# Shaping a nanobody against a YdcH family protein

A glutamate in a loop between two helices marks this site on the target, a YdcH family protein from an unclassified Methylobacterium. The binder is a nanobody. Structures and effects on binding are all computed, judged from a modelled interface rather than measured.

Target: MSHVPHELANEFPDQGGRIQALRQADGRFAALVERYHTINRAVHRMEARIEPVSDETERAARLERLRLKDEIARWLDAAPRGRQGAELAGH

Starting nanobody: QVQLQESGGGLVQAGGSLRLSCAASGSSISGAYLGWYRQAPGKQREFVAISGPTFTDSAGSVKGRFTISRDNAKNTVYLQMNSLEPEDTAVYYCNVAKGFNDYWGQGTQVTVSA

Predicted structure:
């Protein structure tokens, strides 16, 4: 069982169902979530020194993760009215 | 099902150069993290270089000599290796990380003779 810090469930508590529903409804959001998972795993490997990159590169990767999180947050804030009937698929 | 195929390896004398290619099929490398790793006989696989969407970097032992690059239109990642040393002898693997998935090529042999 692997634990990866900064997973979306931890960053957006109680919003897992909304995130899943929006991923299924909009491919652009699904791609955004995929990019977030991609960068988060990369940051973890850098922090664990599996990929011992420079401090500048680690900082750049953490900033990109934050940028993607903020973009996900904006999607969630903008989406409630557009998905009322299908927003939460029974989670 | 991303398939990766490395090419460009071979035998080269110390001080020489090689360019490795890794062609991806089945999915776009756009937005992915791309990497090169190597494994010498009897040693653990080690990190060589990484390309994220907005940055590149390389291991200290190859910094200044090896450069990773990508061509998203050709769905291909490259490793330019200059000033090769016998210690660079290894099988070189490309890696594509996307979402929760890691994809690996079968590797290409690079042998650097003294």

Numbering runs sequentially along each chain, without an antibody scheme. Initially, the binder's framework residues Y37 and F47 meet that glutamate, target E51, while CDR1 and CDR3 face the preceding helix and CDR2 reaches the following one. Each mutant is made from, and compared with, the baseline: the best design so far.

## Mutant 1

Would G to K at position 99, with N to G at 101, beat the baseline?

Result: Probably not; it is predicted to fall short. In CDR3, G99 hydrogen-bonds through its backbone to target T38 and R41, and N101 grazes R41. Lysine may crowd this approach, but the mutant has no reliable pose to inspect.

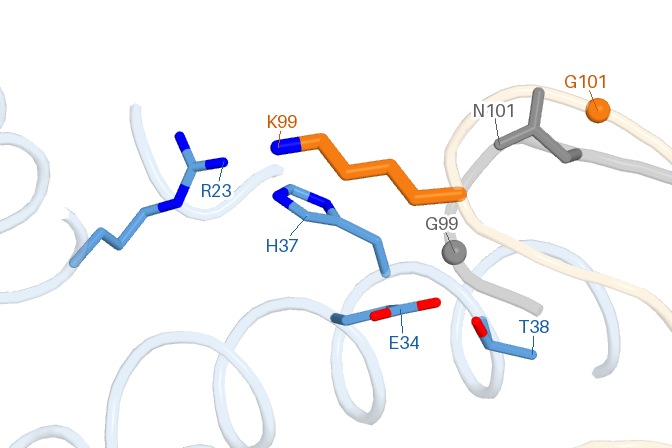
G99K and N101G near target E34, H37 and T38, with old side chains gray, new ones orange and the target blue. Only one of the repeated predictions is pictured each time, with dashes for its possible hydrogen bonds; the text follows the consensus of the predictions, so the two can differ.

## Mutant 2

Which way does binding move with Y to S at position 33 and F to I at 100?

Result: Sharply downward, the model predicts. Binder Y33 in CDR1 lies against target T38, I39 and A42, and F100 against H37. Losing both rings plausibly removes too much contact surface, though the mutant's placement is uncertain.

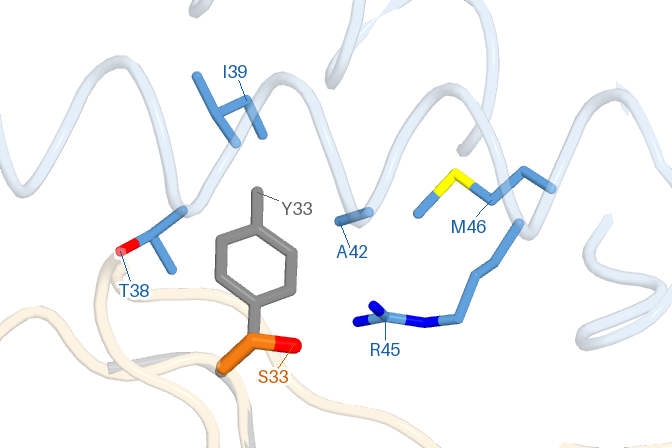
Y33S, overlaid on the baseline pose, near target T38, I39 and A42.

## Mutant 3

What happens with Y to I at position 33 and D to L at 57?

Result: Binding probably deteriorates greatly, and no dependable pose emerges. Binder D57 in CDR2 hydrogen-bonds to target S54 and T57, which leucine's side chain cannot do. Either mutation could be responsible.

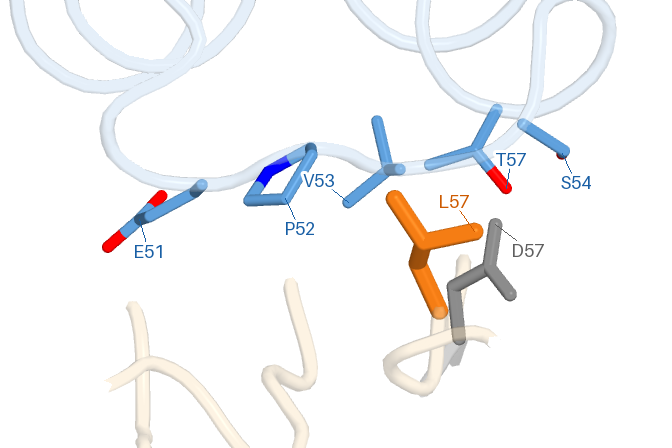
D57L, overlaid on the baseline pose, near target V53, S54 and T57.

## Mutant 4

What does P to L at position 53 mean for target engagement?

Result: Probably stronger engagement. This CDR2 proline makes no lasting contact, whereas leucine rests against target E64 and hydrogen-bonds to it through the backbone. Binder T54 also gains a backbone bond to E64, and F55 reaches target A60. Replacing proline frees a backbone NH and may let the loop settle. L53 joins the baseline.

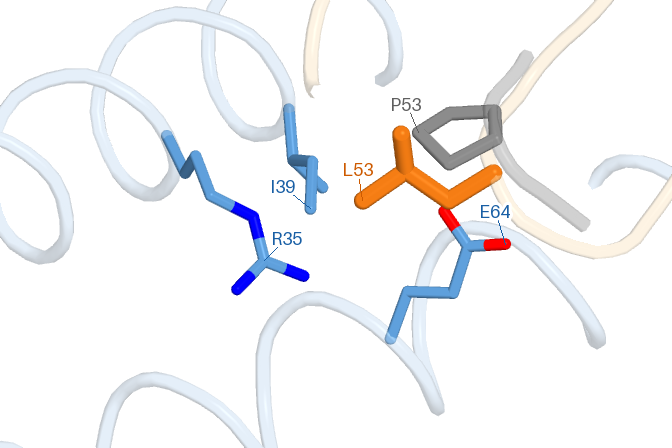
P53L with target R35, I39 and E64.

## Mutant 5

Would G to P at position 52 outdo the baseline?

Result: Probably not; predicted binding is far weaker. Binder G52 brushes target E64, while proline brushes I39 and M46. Binder Y33 gains a hydrogen bond to target E51 but leaves T38 and I39, and L53 loses its E64 bond. Proline's rigid ring may distort CDR2.

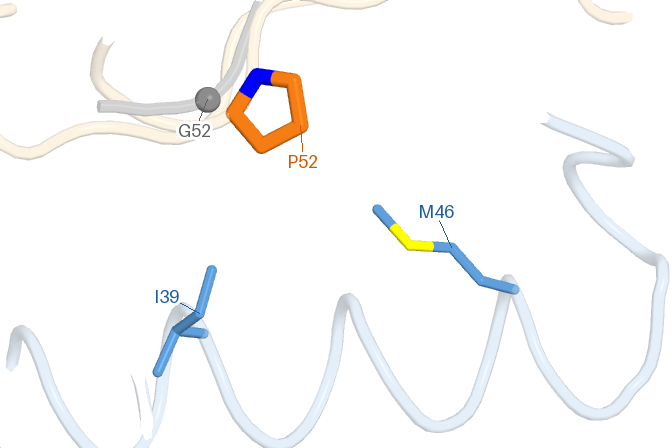
G52P with target I39 and M46.

## Mutant 6

In which direction does G to W at position 99 shift binding?

Result: Downward, by prediction. Tryptophan keeps the backbone bond to target T38, adds bonds to E34 and R41, and lies against R23 and H37. Binder T54 loses its backbone bond to target E64, but the contacts do not clearly explain the decline.

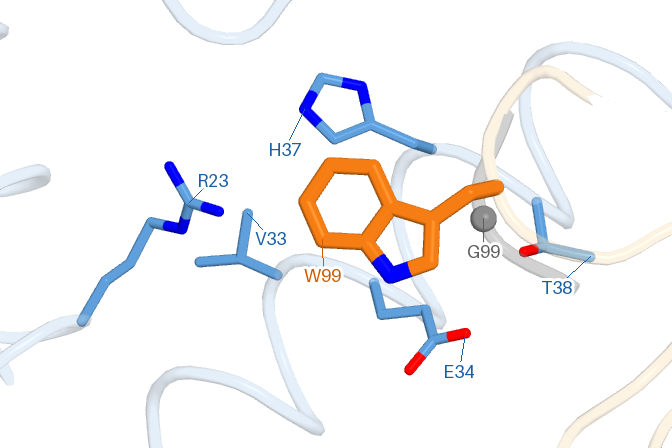
G99W with target R23, E34, H37 and T38.

## Mutant 7

How does binding respond to F to L at position 55 and F to W at 100?

Result: It probably stays level. The smaller binder L55 keeps target T57, A60 and A61 but releases M46 and E64. W100 trades target R41 for E34 and hydrogen-bonds to H37. CDR2's bonds to E64 disappear. Gains and losses may cancel, and the baseline stands.

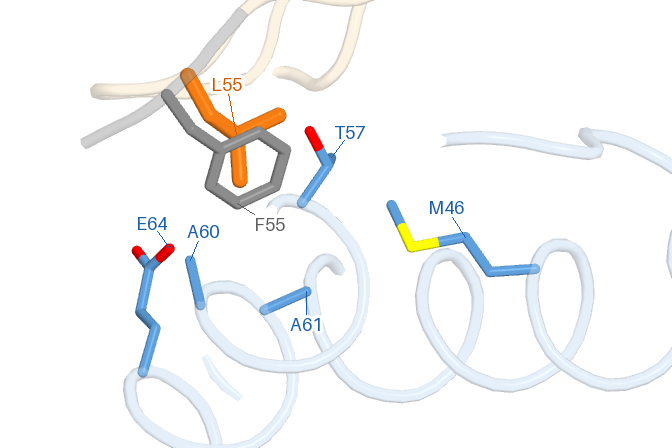
F55L with target M46, T57, A60, A61 and E64.

## Mutant 8

What follows from A to Y at position 97 and K to T at 98?

Result: Probably much weaker engagement. In CDR3, A97 skims target T38 and R45, and K98 lies against E34. Neither replacement holds a contact. The binder shifts, breaking its D102 salt bridge to target R41 and its backbone bonds to E64. Tyrosine may be too bulky, though its effect is not isolated.

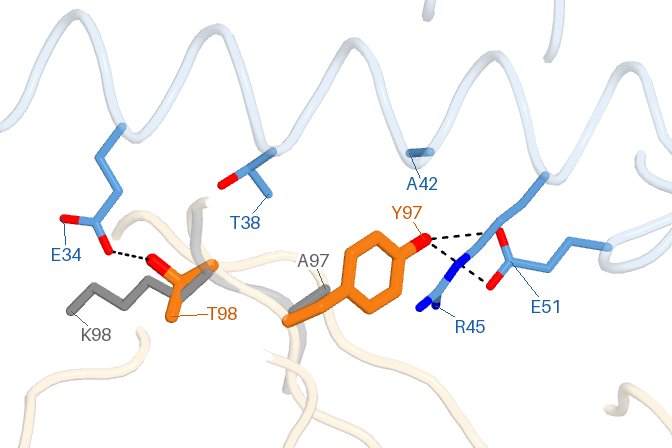
A97Y and K98T with target E34, T38 and R45.

## Mutant 9

Would I to F at position 50 improve on the baseline?

Result: Probably not; expected binding falls. Binder I50 lightly meets target M46, E51 and V53. Phenylalanine presses against M46 and E51, but binder L53 and T54 lose their backbone bonds to E64. The larger ring may displace CDR2.

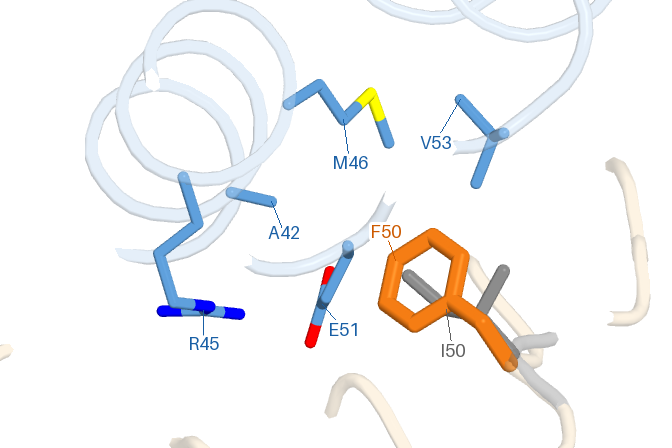
I50F with target M46, E51 and V53.

## Mutant 10

Which way does binding go with T to G at position 54 and F to Y at 100?

Result: Upward, the model predicts. Binder Y100 stays against target H37 and R41 and adds hydrogen bonds to E7 and H37. G54 gives up threonine's contacts with E64, and L53's bond there also goes. Binder Y33 moves from target T38 and I39 to R45 and E51, hydrogen-bonding to E51. Glycine's flexibility may permit this rearrangement. Both mutations enter the baseline.

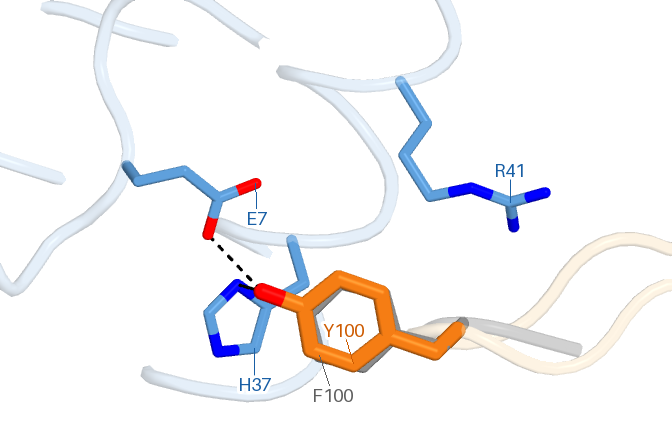
F100Y with target E7, H37 and R41.

## Mutant 11

What happens with L to M at position 53 and G to L at 99?

Result: Binding probably deteriorates sharply, with no trustworthy pose. Binder L53 now nestles against target R35, T38 and I39, and G99 bonds to T38 and R41. Added bulk at 99 is a suspect, but methionine could contribute.

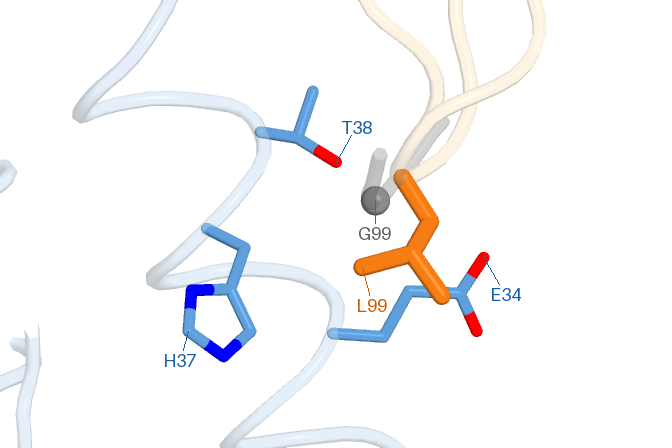
G99L with target E34, H37 and T38.

## Mutant 12

How does N to W at position 101 affect engagement?

Result: Probably no change. Both binder side chains only graze target R41, suggesting a peripheral position. The baseline keeps asparagine.

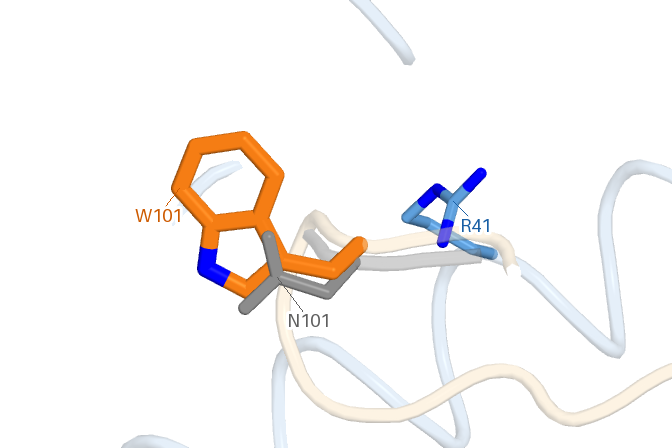
N101W with target R41.

## Mutant 13

Would G to Q at position 31, with D to S at 57, beat the baseline?

Result: Probably not; it is predicted to fall far short. In CDR1, G31 skims target R35 and T38, and glutamine adds a hydrogen bond to R35. Binder S57 still touches target V53 and T57 but lacks aspartate's bonds to S54 and T57, perhaps being too short. Y33 also loses packing against target R45 and E51.

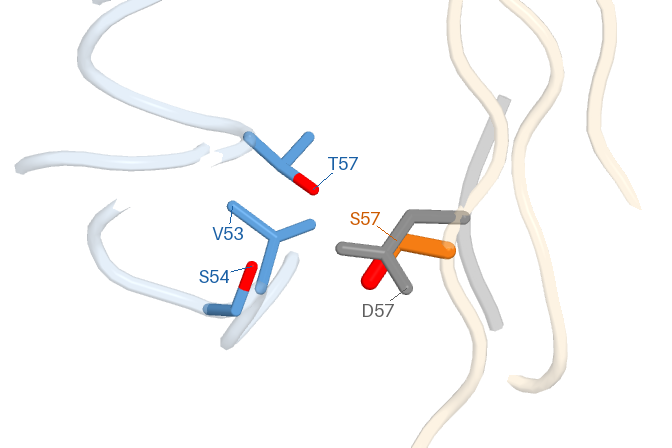
D57S with target V53, S54 and T57.

## Mutant 14

Where does binding head with Y to P at position 100 and D to S at 102?

Result: Steeply downward, by prediction. Binder Y100's contacts with target E7, H37 and R41 vanish, as does D102's faint touch on R41. The pose changes, pulling binder Y33 off target R45 and E51. Losing the ring at 100 seems the likelier cause.

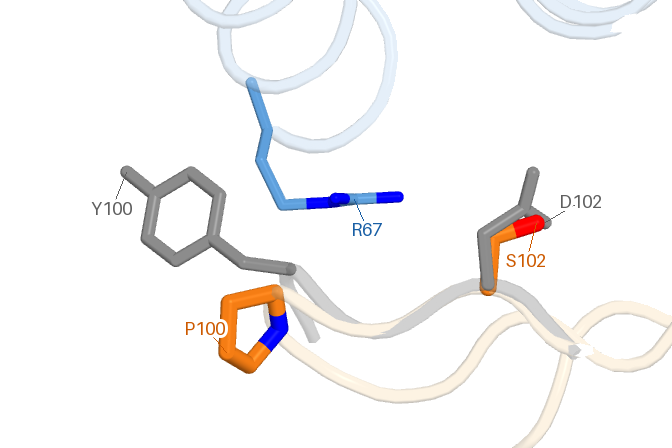
Y100P and D102S near target R67, with the old binder overlaid on the new pose.

## Mutant 15

What becomes of binding with Y to E at position 33 and K to T at 98?

Result: It probably deteriorates. Binder E33 forms a salt bridge with target R45, but loses tyrosine's M46 contact and puts negative charge beside E51. T98 hydrogen-bonds to target E34, where lysine packed. Binder Y37 and I50 lose packing against E51, so repulsion may outweigh the new bonds.

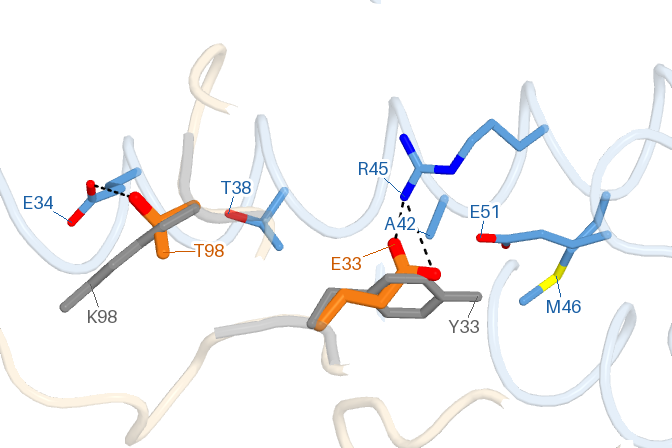
Y33E and K98T with target E34, R45, M46 and E51.

## Mutant 16

What do L to M at position 53 and D to Y at 57 mean for engagement?

Result: Probably far weaker engagement, with no convincing pose. Tyrosine seems ill-suited to aspartate's compact hydrogen bonding with target S54 and T57. Methionine may also disturb the binder's fit at target R35, T38 and I39.

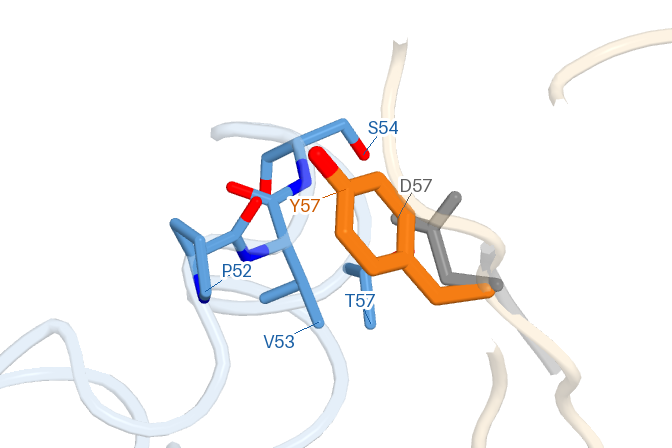
D57Y, overlaid on the baseline pose, near target V53, S54 and T57.

## Mutant 17

Would G to K at position 31 surpass the baseline?

Result: Probably not; predicted binding drops greatly. Lysine finds no stable partner, and the binder moves, taking Y33 off target R45 and M46 and breaking its E51 bond. Glycine's spot beside target R35 and T38 may lack room, and R35 could repel lysine.

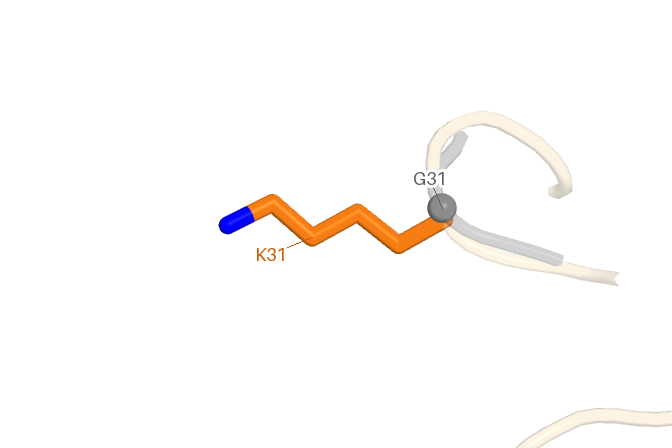
G31K, with the old binder overlaid on the new pose and no target residue close enough to draw.

## Mutant 18

Does Y to F at position 100 push binding up or down?

Result: Neither, the model predicts. Phenylalanine loses the hydrogen bonds to target E7 and H37 but still lies against H37 and R41. The hydroxyl appears dispensable, pointing to G54 as the source of mutant 10's gain. The baseline keeps Y100.

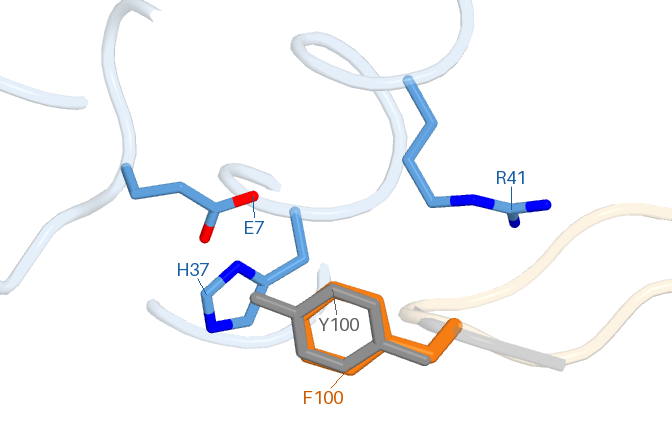
Y100F with target E7, H37 and R41.

## Mutant 19

What happens with G to L at position 31 and G to E at 99?

Result: Binding probably deteriorates greatly. Binder L31 contacts target A31, E34 and R35. E99 forms a salt bridge with target R23, but loses the T38 backbone bond and sits near like-charged E34. Binder K98 and D102 gain salt bridges to target E34 and R45. Repulsion or losing the glycines may outweigh these additions.

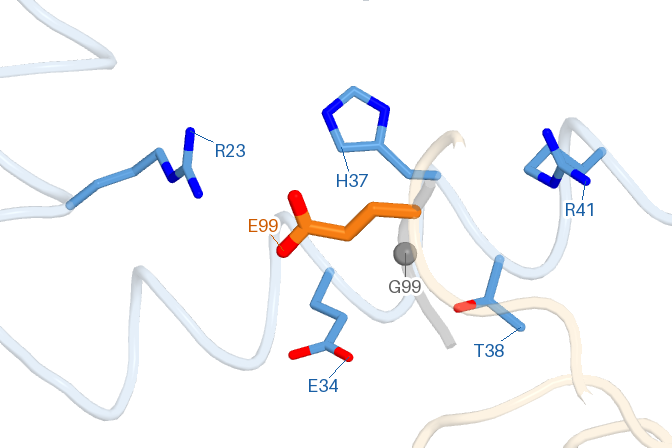
G99E with target R23, E34, T38 and R41.

## What this target wants

The best design is mutant 10, carrying P to L at position 53, T to G at 54 and F to Y at 100. It is predicted to bind far better than the start, with moderate confidence in its interface.

Final nanobody: QVQLQESGGGLVQAGGSLRLSCAASGSSISGAYLGWYRQAPGKQREFVAISGLGFTDSAGSVKGRFTISRDNAKNTVYLQMNSLEPEDTAVYYCNVAKGYNDYWGQGTQVTVSA

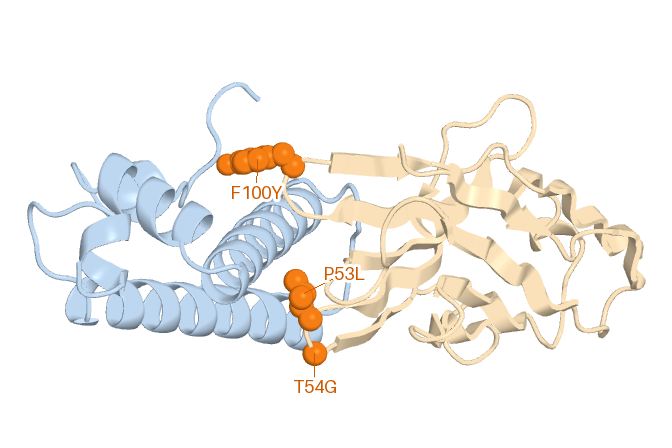
The final complex, with the target pale blue, the binder pale orange and side chains changed from the start as orange spheres.

The predictions favor binder aromatics Y33, Y37 and F47 around target E51, with both tyrosines hydrogen-bonding to it, and D57 bonding to target S54 and T57. Positions 33 and 57 change only alongside other mutations, so their importance is inferred. In CDR2, the predictions favor I50, glycines at 52 and 54, and hydrophobic L53 and F55 against the helices. In CDR3, they favor K98 beside target E34, G99's backbone against T38 and R41, and an aromatic ring at 100 against H37. Position 101 appears tolerant.

They disfavor larger side chains at binder positions 31 and 99, proline at 52, phenylalanine at 50 and, less certainly, acidic residues beside target E34 or E51. Extra contacts alone do not ensure better predicted binding.